# Mutations in a nanobody designed against a PqqD family protein

The target is a PqqD family protein from Phyllobacteriaceae, or possibly one domain of it. Its binding site combines strands bearing acidic and hydrophobic side chains with a stretch of helices and loops nearer the C terminus. All structures and binding effects described here are computed, not measured.

Target sequence: MESNKYECVYRLANKDVASEEFDGEFVVLDLNNGRYYSMDGSAAIVWKALTEGSSPNHLAAACEDAGHFVPETIYGFCDQLESYGLLVPTTDRSDIALPLALAQAIRSKQLPPETTMFDDLAELMMADPIHEVDEAEGWPVRKPVPNGAAD

Starting nanobody (VHH): QVQLVESGGGLVQPGGSLRLSCAASGFILLILEWAWFRQAPGKEREGVSWLNSEDGSTTYVDSVKDRFTISRHNANNTVYLQMNMLKPEDTAIYYCAARVLVPAGRPVTSEHYWGQGTQVTVSS

Co-folded model of the target and the binder:
Amino acid sequence: MESNKYECVYRLANKDVASEEFDGEFVVLDLNNGRYYSMDGSAAIVWKALTEGSSPNHLAAACEDAGHFVPETIYGFCDQLESYGLLVPTTDRSDIALPLALAQAIRSKQLPPETTMFDDLAELMMADPIHEVDEAEGWPVRKPVPNGAAD
Amino acid sequence: QVQLVESGGGLVQPGGSLRLSCAASGFILLILEWAWFRQAPGKEREGVSWLNSEDGSTTYVDSVKDRFTISRHNANNTVYLQMNMLKPEDTAIYYCAARVLVPAGRPVTSEHYWGQGTQVTVSS
């Protein structure tokens, strides 16, 4: 394969993609389309490695001979993350070897990486605003939109 | 999971100025809204100022308009309250609040977080 992207550093696709780790799992928000993604197991390890500067080639090498799934599974997942608009390859070749802890972690995972997608981000962003304070209720109080509150 | 820490309170003379800061730390996907509240001795807690992080719009209670300014620094997850022309009636504990998207098992939720407050005293 002549693709140079698998030896390169990846980064978040743009400023409107946000990522956070919790309990060894990742949540990734895409503000461009109102979707978010949950990644655990091998997907979380791949995401962590890529966002920390290791390349797809580093991950695939760690899975070679000792992993529970073939290197092509790694490349396919990286392509999927790119197709979702979450990560993009840069033109910078990665010189950051996969940390031993992540190499051991990915080798131990029996299931291939995959994401769970959710599309209700807009509802979450609009829920329970702080600034709707009722004078009689004190802090913090949600206040309904006035359309039905013509008391 | 998220902590808000206020700073910048203190004793100031009438007509003086103070700048409060509030820094958020922890597992934060996105801060949707900032607010400042205050509670004076013997009074109910009241809202002071609000900032919508999405569009940058601000709101103030009438008693502080033209004297207080809410602002933020996104890179540091920090909100500020610049308080000018302070009056004895501004004496209160000031609380920072934020509405935050956090990773919470489902796998995202919107939650409110509160600081523990910082004392502002306006007295000669």
């Amino acid at each position: 394969m002549e693709s140079n992207k698998y030896e390169c550093v990846y980064r978040l696709a743009n400023k409107d993609v946000a990522s956070e780790e919790f309990d060894g799992e990742f949540v990734v928000l895409d503000l461009n389309n109102g979707r978010y993604y949950s990644m655990d197991g091998s997907a979380a390890i791949v995401w962590k490695a890529l966002t920390e500067g290791s390349s797809p080639n580093h991950l695939a090498a760690a899975c070679e001979d000792a992993g529970h799934f073939v290197p092509e599974t790694i490349y396919g997942f990286c392509d999927q993350l790119e197709s979702y608009g979450l990560l993009v390859p840069t033109t910078d070749r990665s010189d950051i070897a996969l940390p031993l802890a992540l190499a051991q972690a990915i080798r131990s995972k029996q299931l291939p990486p995959e994401t769970t997608m959710f599309d209700d981000l807009a509802e979450l962003m609009m829920a329970d605003p702080i600034h709707e304070v009722d004078e009689a209720e004190g802090w913090p109080v949600r206040k309904p939109v006035p359309n039905g509150a013509a008391d | 999971q998220v902590q808000l820490v206020e700073s910048g309170g203190g004793l100031v003379q009438p007509g003086g100025s103070l700048r409060l800061s509030c820094a958020a730390s922890g597992f934060i996907l996105l801060i949707l809204e900032w607010a400042w509240f205050r509670q004076a001795p013997g009074k109910e807690r009241e809202g002071v100022s609000w900032l919508n992080s999405e569009d940058g719009s601000t709101t103030y209670v009438d008693s502080v308009k033209d004297r207080f300014t809410i602002s933020r620094h996104n890179a540091n997850n920090t909100v500020y309250l610049q308080m000018n022309m302070l009056k004895p009636e501004d004496t209160a504990i000031y609380y920072c609040a934020a509405r935050v998207l956090v990773p919470a098992g489902r796998p995202v939720t919107s939650e409110h977080y509160w600081g523990q407050g910082t004392q502002v005293t306006v007295s000669s």

Residues are numbered sequentially along each chain, not by an antibody scheme. Mutations always refer to the binder, and each design is compared with its parent, the best design up to that point.

## Design 1: Phe27Arg and Pro103Lys

The mutations are phenylalanine 27 to arginine in CDR1 and proline 103 to lysine in CDR3. Both original residues touch target Glu20 and Phe22, and the proline also meets Val27. Of the two, parent and variant, the better predicted binder is the variant, which becomes the parent.

Both new residues keep contact with target Phe22, while the arginine forms a salt bridge with Asp23 and the lysine with Glu25. Long, positively charged side chains probably suit this mixed aromatic and acidic surface, although their contributions are not separated.

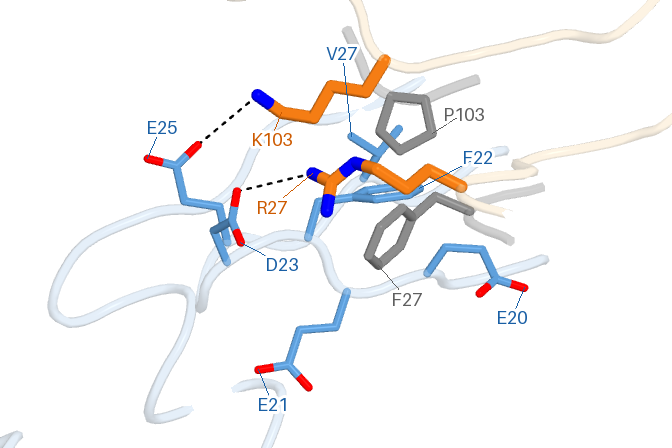
Phe27Arg and Pro103Lys near target Phe22, Asp23 and Glu25, with old side chains gray, new ones orange and target residues blue. These views use one predicted model apiece and draw its polar contacts as dashes; only those that persist from model to model count as bonds in the text.

## Design 2: Leu29Phe and Leu32Met

CDR1 changes leucine 29 to phenylalanine and leucine 32 to methionine. The first leucine lies against target Glu20, Phe22 and Val27, the second against Met125. The predicted effect is that binding gets much weaker, so the parent stays.

Both positions keep their partners, and the phenylalanine adds target Leu29. However, binder Leu30 trades target Leu29 and Leu31 for Met125, and binder Val108 loses target Leu124. The larger ring may disturb neighboring packing.

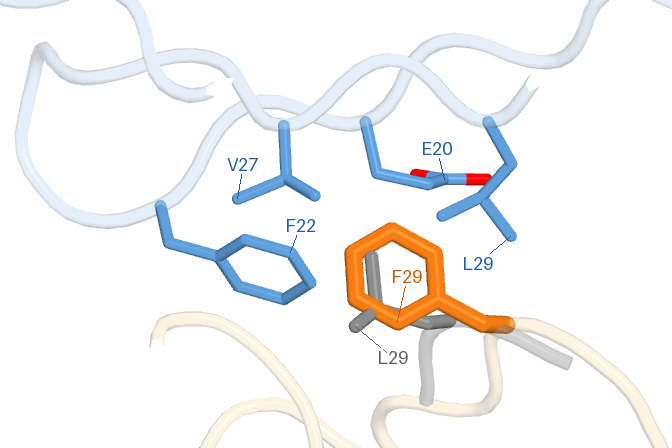
Leu29Phe beside target Glu20, Phe22, Val27 and Leu29.

## Design 3: Trp50Asp and Val108Tyr

This design changes tryptophan 50 to aspartate in CDR2 and valine 108 to tyrosine in CDR3. The tryptophan covers target Ile130 and His131; the valine touches Tyr36 and Leu124 and makes a backbone hydrogen bond to Tyr36. According to the structural model, the pair greatly decreases binding, and it is discarded.

The binder shifts. The aspartate hydrogen-bonds to target His131 but leaves Ile130, while the tyrosine loses Leu124 and the backbone bond. Lost hydrophobic cover and crowding at 108 are both plausible causes.

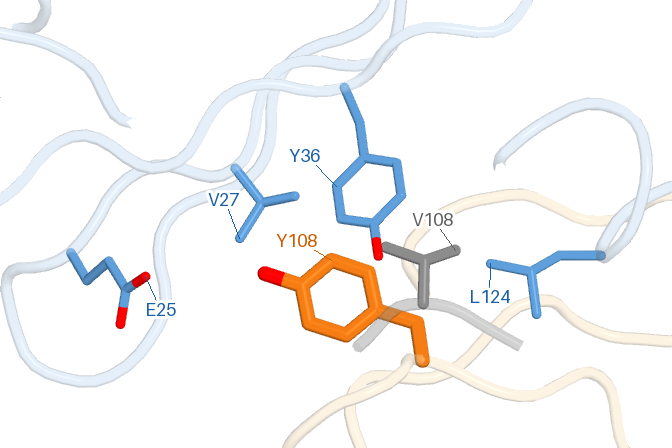
Val108Tyr among target Val27, Tyr36 and Leu124.

## Design 4: Ala35Ser and Leu101Val

The mutations are alanine 35 to serine in CDR1 and leucine 101 to valine in CDR3, at positions touching target Ile130 and Leu29, respectively. Under these changes, predicted affinity moves sharply downward, and the parent is kept.

The variant cannot be placed reliably, so contacts offer no explanation. A hydroxyl beside a hydrophobic partner, or the shorter reach of valine, could be responsible.

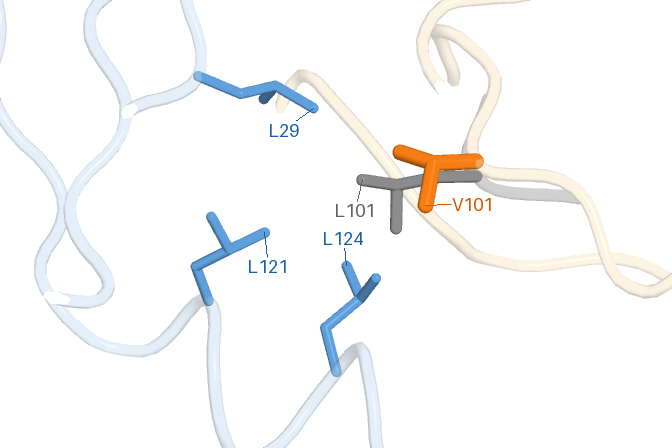
Leu101Val near target Leu29, Leu121 and Leu124.

## Design 5: Leu32His, Ala35Asn and Ala98Leu

Here the changes are leucine 32 to histidine, alanine 35 to asparagine and, in CDR3, alanine 98 to leucine. The leucine contacts target Met125, the first alanine meets Ile130, and the second only grazes it. In this binder, the combination reduces predicted binding and is not retained.

The histidine keeps target Met125, the asparagine hydrogen-bonds to His131, and position 98 remains peripheral. The binder moves, with its Glu33 losing side-chain packing on target Ile130. Polar replacements may fit these hydrophobic contacts poorly.

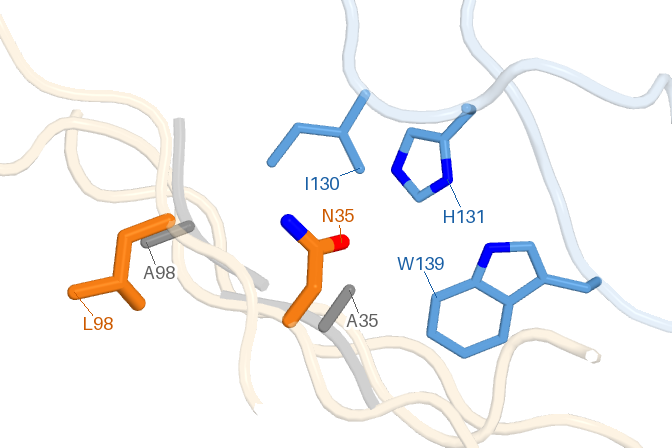
Ala35Asn and Ala98Leu near target Ile130, His131 and Trp139.

## Design 6: Arg106Ala and Pro107Glu

CDR3 changes arginine 106 to alanine and proline 107 to glutamate. The arginine has no persistent partner, and the proline only brushes target Tyr36. The pair amounts to an upgrade in predicted binding and gives the new parent.

The alanine's backbone hydrogen-bonds to target Ser38, and the glutamate rests against Phe118. Replacing an idle side chain and a rigid proline may let the loop settle against the strands.

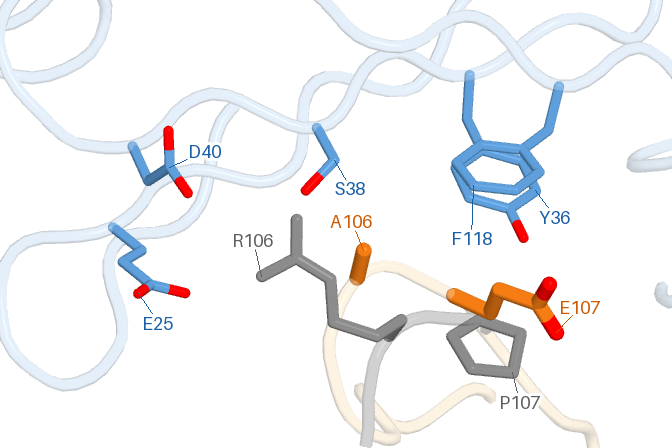
Arg106Ala and Pro107Glu beside target Tyr36, Ser38 and Phe118.

## Design 7: Ala106His and Val108Asp

The mutations are alanine 106 to histidine and valine 108 to aspartate. These residues make backbone hydrogen bonds to target Ser38 and Tyr36, respectively, and the valine sits against Tyr36 and Leu124. Of the two designs, the parent is by far the better predicted binder and remains in place.

No dependable binding geometry emerges. Putting a charge between hydrophobic residues is probably costly, although the histidine may contribute.

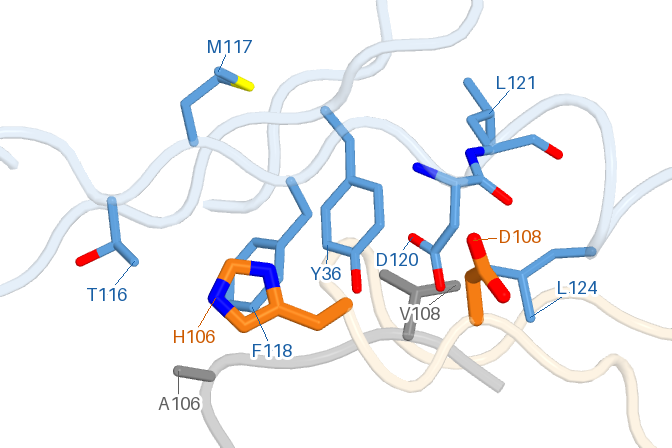
Val108Asp and Ala106His, overlaid on the parent's pose, near target Tyr36, Phe118 and Leu124.

## Design 8: Glu107Gly and Thr109Glu

This design changes glutamate 107 to glycine and threonine 109 to glutamate. The original glutamate contacts target Phe118, while the threonine just reaches Leu124. Binding is predicted to get weaker, so neither mutation is kept.

Glycine retains only glancing contact with target Tyr36 and Phe118, the new glutamate finds no stable partner, and binder Leu101 loses target Leu124. A more flexible CDR3 with less packing could explain the decline.

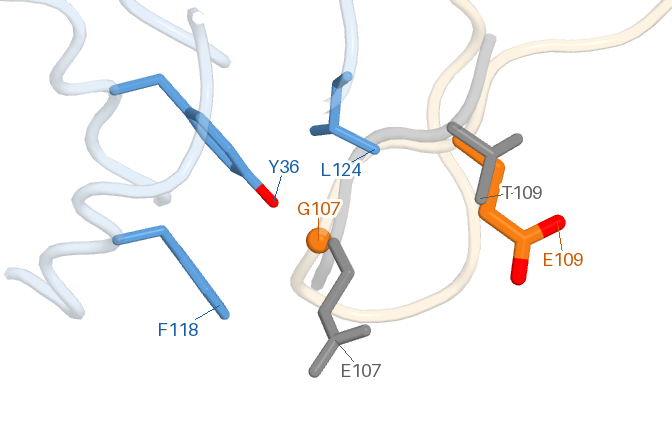
Glu107Gly and Thr109Glu near target Tyr36, Phe118 and Leu124.

## Design 9: Arg27Glu and Ala106Ile

The changes are arginine 27 to glutamate and alanine 106 to isoleucine. The arginine touches target Phe22 and pairs with Asp23; the alanine bonds to Ser38 through its backbone. According to the model, binding is essentially unaffected, and the parent stays.

In a shifted pose, the glutamate keeps target Phe22 but brings a like charge near Asp23. The isoleucine preserves the Ser38 bond and adds Phe118. Either the effects offset each other or the salt bridge matters little.

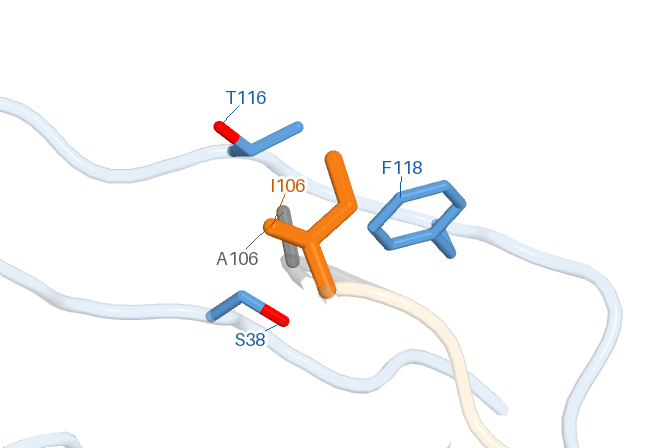
Ala106Ile beside target Ser38, Thr116 and Phe118.

## Design 10: Arg27Lys and Ser110Gly

The mutations are arginine 27 to lysine, at the contact with target Phe22 and Asp23, and serine 110 to glycine, where CDR3 skims Leu124 and Ala127. Under this pair, predicted affinity hardly moves, and the parent is retained.

The lysine touches target Phe22 without a salt bridge, and the glycine has no lasting contact. This suggests that the pairing with Asp23 is dispensable.

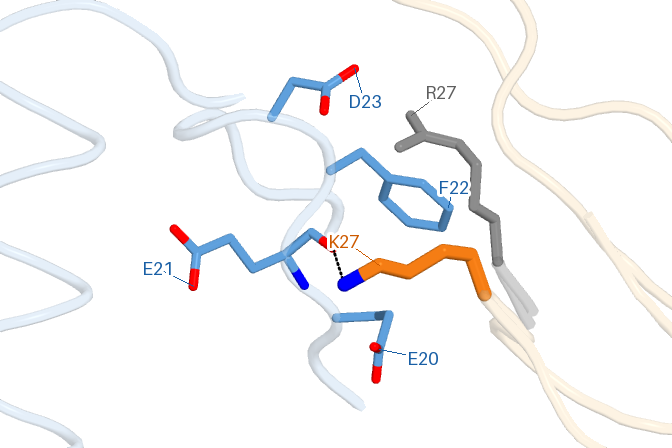
Arg27Lys near target Glu20, Phe22 and Asp23.

## Design 11: Arg27Phe and Glu107Gly

This design changes arginine 27 to phenylalanine and glutamate 107 to glycine. The arginine engages target Phe22 and Asp23, and the glutamate Phe118. In this binder, the pair strongly reduces predicted binding and is dropped.

The phenylalanine keeps only target Phe22. As in design 8, glycine largely gives up Phe118 and binder Leu101 loses target Leu124. The recurrence points toward the glycine, though a nonpolar ring beside acidic residues may add to the loss.

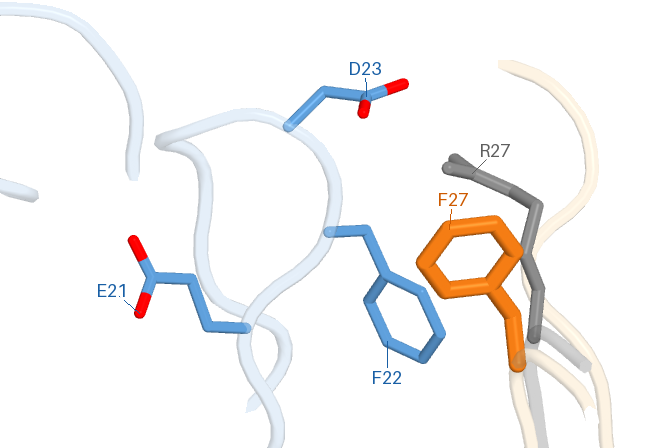
Arg27Phe beside target Glu21, Phe22 and Asp23.

## Design 12: Arg27Phe and Lys103Pro

The mutations arginine 27 to phenylalanine and lysine 103 to proline restore the starting residues at the positions paired with target Asp23 and Glu25. The reversal is a downgrade in predicted binding, so the parent stands.

Both residues still touch target Phe22, but the salt bridges and the contact from 103 to Val27 disappear. Because designs 9 and 10 tolerate losing the Asp23 bridge, the lysine may be the more important residue.

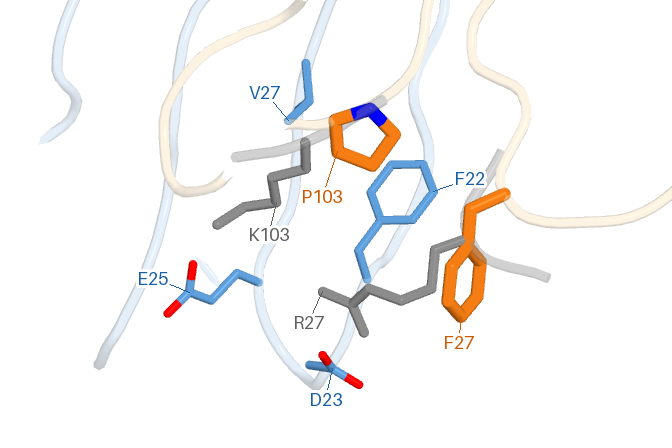
Lys103Pro and Arg27Phe near target Phe22, Asp23, Glu25 and Val27.

## Design 13: Arg27Val, Leu32Met and Val108Phe

The changes are arginine 27 to valine, leucine 32 to methionine and valine 108 to phenylalanine. The original residues contact target Phe22 and Asp23, Met125, and Tyr36 and Leu124, respectively. Of the two designs, the parent is predicted to bind much better and is kept.

The variant's position on the target is unresolved. An aromatic ring at 108 recalls design 3, and methionine at 32 recalls design 2, so neither can be singled out.

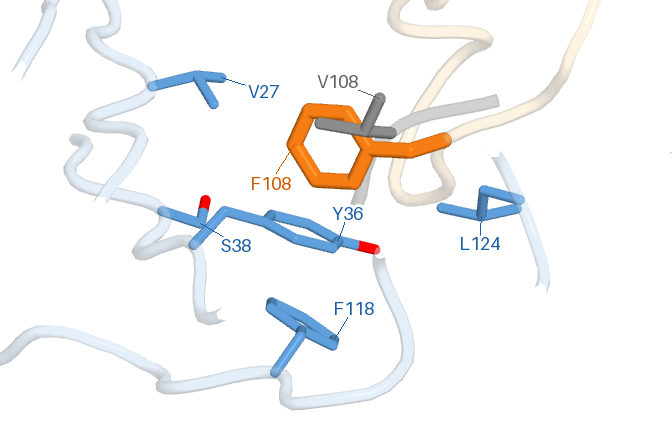
Val108Phe among target Val27, Tyr36, Phe118 and Leu124.

## Design 14: Leu30Phe, Glu33Leu and Trp50Phe

The mutations are leucine 30 to phenylalanine, glutamate 33 to leucine and tryptophan 50 to phenylalanine. The leucine touches target Leu29, the glutamate meets Pro129 and hydrogen-bonds to the Ile130 backbone, and the tryptophan covers Ile130 and His131. The predicted effect is much weaker binding, and the parent stays.

Position 30 adds target Leu31, but the pose changes and positions 33 and 50 leave Ile130 for Trp139. Binder Arg99 exchanges its bonds to the target Met125 and Ala127 backbone for one to Leu124. The new hydrophobic contacts apparently cannot replace the original arrangement around Ile130.

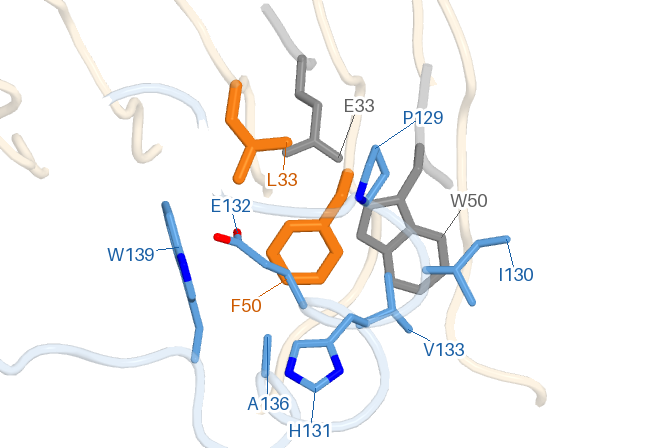
Trp50Phe and Glu33Leu near target Ile130, His131, Val133 and Trp139.

## Design 15: Arg99Met and Val108Ala

CDR3 changes arginine 99 to methionine and valine 108 to alanine. The arginine hydrogen-bonds to the backbone of target Met125 and Ala127 and touches Pro129 and Ile130; the valine meets Tyr36 and Leu124. According to the model, the pair decreases binding, and it is set aside.

The binder shifts. Methionine touches target Ala127 and Ile130 but cannot donate the side-chain hydrogen bonds, while alanine keeps Tyr36 but falls short of Leu124. Either loss could matter.

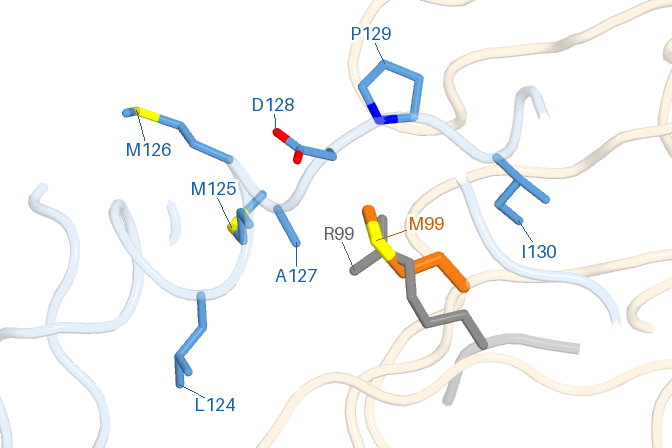
Arg99Met beside target Met125, Ala127, Pro129 and Ile130.

## Design 16: Leu29Val, Ala98Leu and Ser110Met

The mutations are leucine 29 to valine, alanine 98 to leucine and serine 110 to methionine. The leucine contacts target Glu20, Phe22 and Val27, whereas the alanine only grazes Ile130 and the serine Leu124 and Ala127. Under these changes, predicted affinity moves upward, and all are carried forward.

The valine sits against target Phe22 and Leu29, the methionine reaches Ala127 and Asp128, and position 98 stays marginal. Binder Leu30 and Val108 gain target Met125 and Val27, respectively. A compact residue at 29 and a longer one at 110 may improve the fit, but no mutation is isolated.

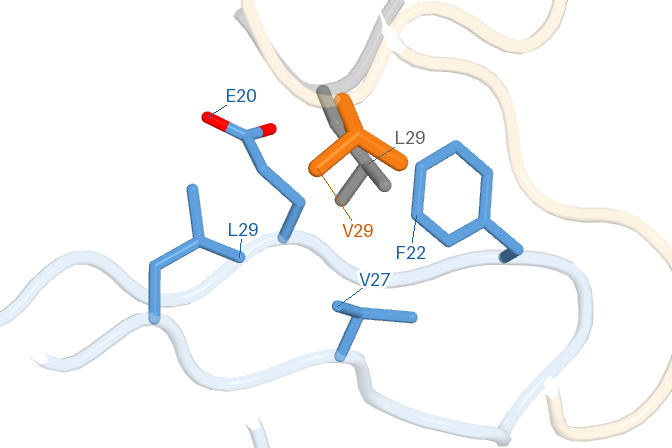
Leu29Val among target Glu20, Phe22, Val27 and Leu29.

## The resulting binder and what the target favors

Design 16 is the best overall, combining the mutations of designs 1, 6 and 16. It has a confidently modelled interface and is predicted to bind far better than the starting nanobody.

Final sequence: QVQLVESGGGLVQPGGSLRLSCAASGRIVLILEWAWFRQAPGKEREGVSWLNSEDGSTTYVDSVKDRFTISRHNANNTVYLQMNMLKPEDTAIYYCALRVLVKAGAEVTMEHYWGQGTQVTVSS

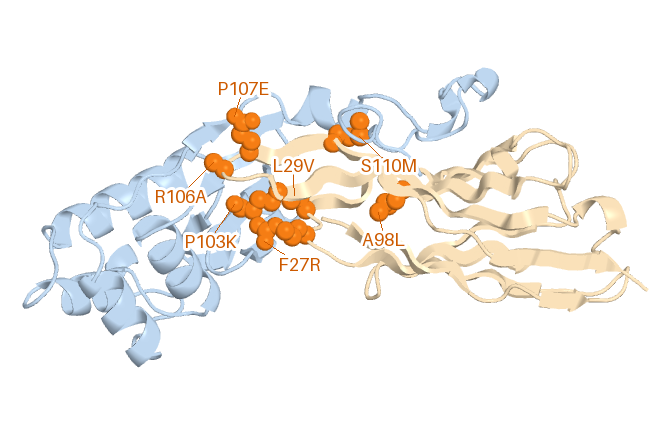
The final complex, with the target pale blue, the binder pale orange and side chains that differ from the start shown as orange spheres.

Because mutations always come in groups, preferences at single positions are inferences. Along the target's strands, the predictions favor lysine at binder position 103 to pair with Glu25, a long charged residue at 27 beside Phe22, and a compact aliphatic residue at 29. They favor backbone hydrogen bonds from binder 106 and 108 to target Ser38 and Tyr36, a side chain at 107 that reaches Phe118, and valine at 108 against Tyr36 and Leu124.

Across target Leu124 to Ile130, they favor binder leucines at 30, 32 and 101, methionine at 110, and Glu33 and Arg99 bonding to the target backbone. Binder Ala35, Phe37 and Trp50 supply the nonpolar surroundings of target Ile130, with framework Phe37 and Arg45 resting on Trp139.

Predicted binding falls in designs with an aromatic, charged or smaller residue at binder position 108, glycine at 107, a polar residue at 35, or replacements at 32, 33, 50 or 99. These are the changes to avoid, even where they offer a new contact.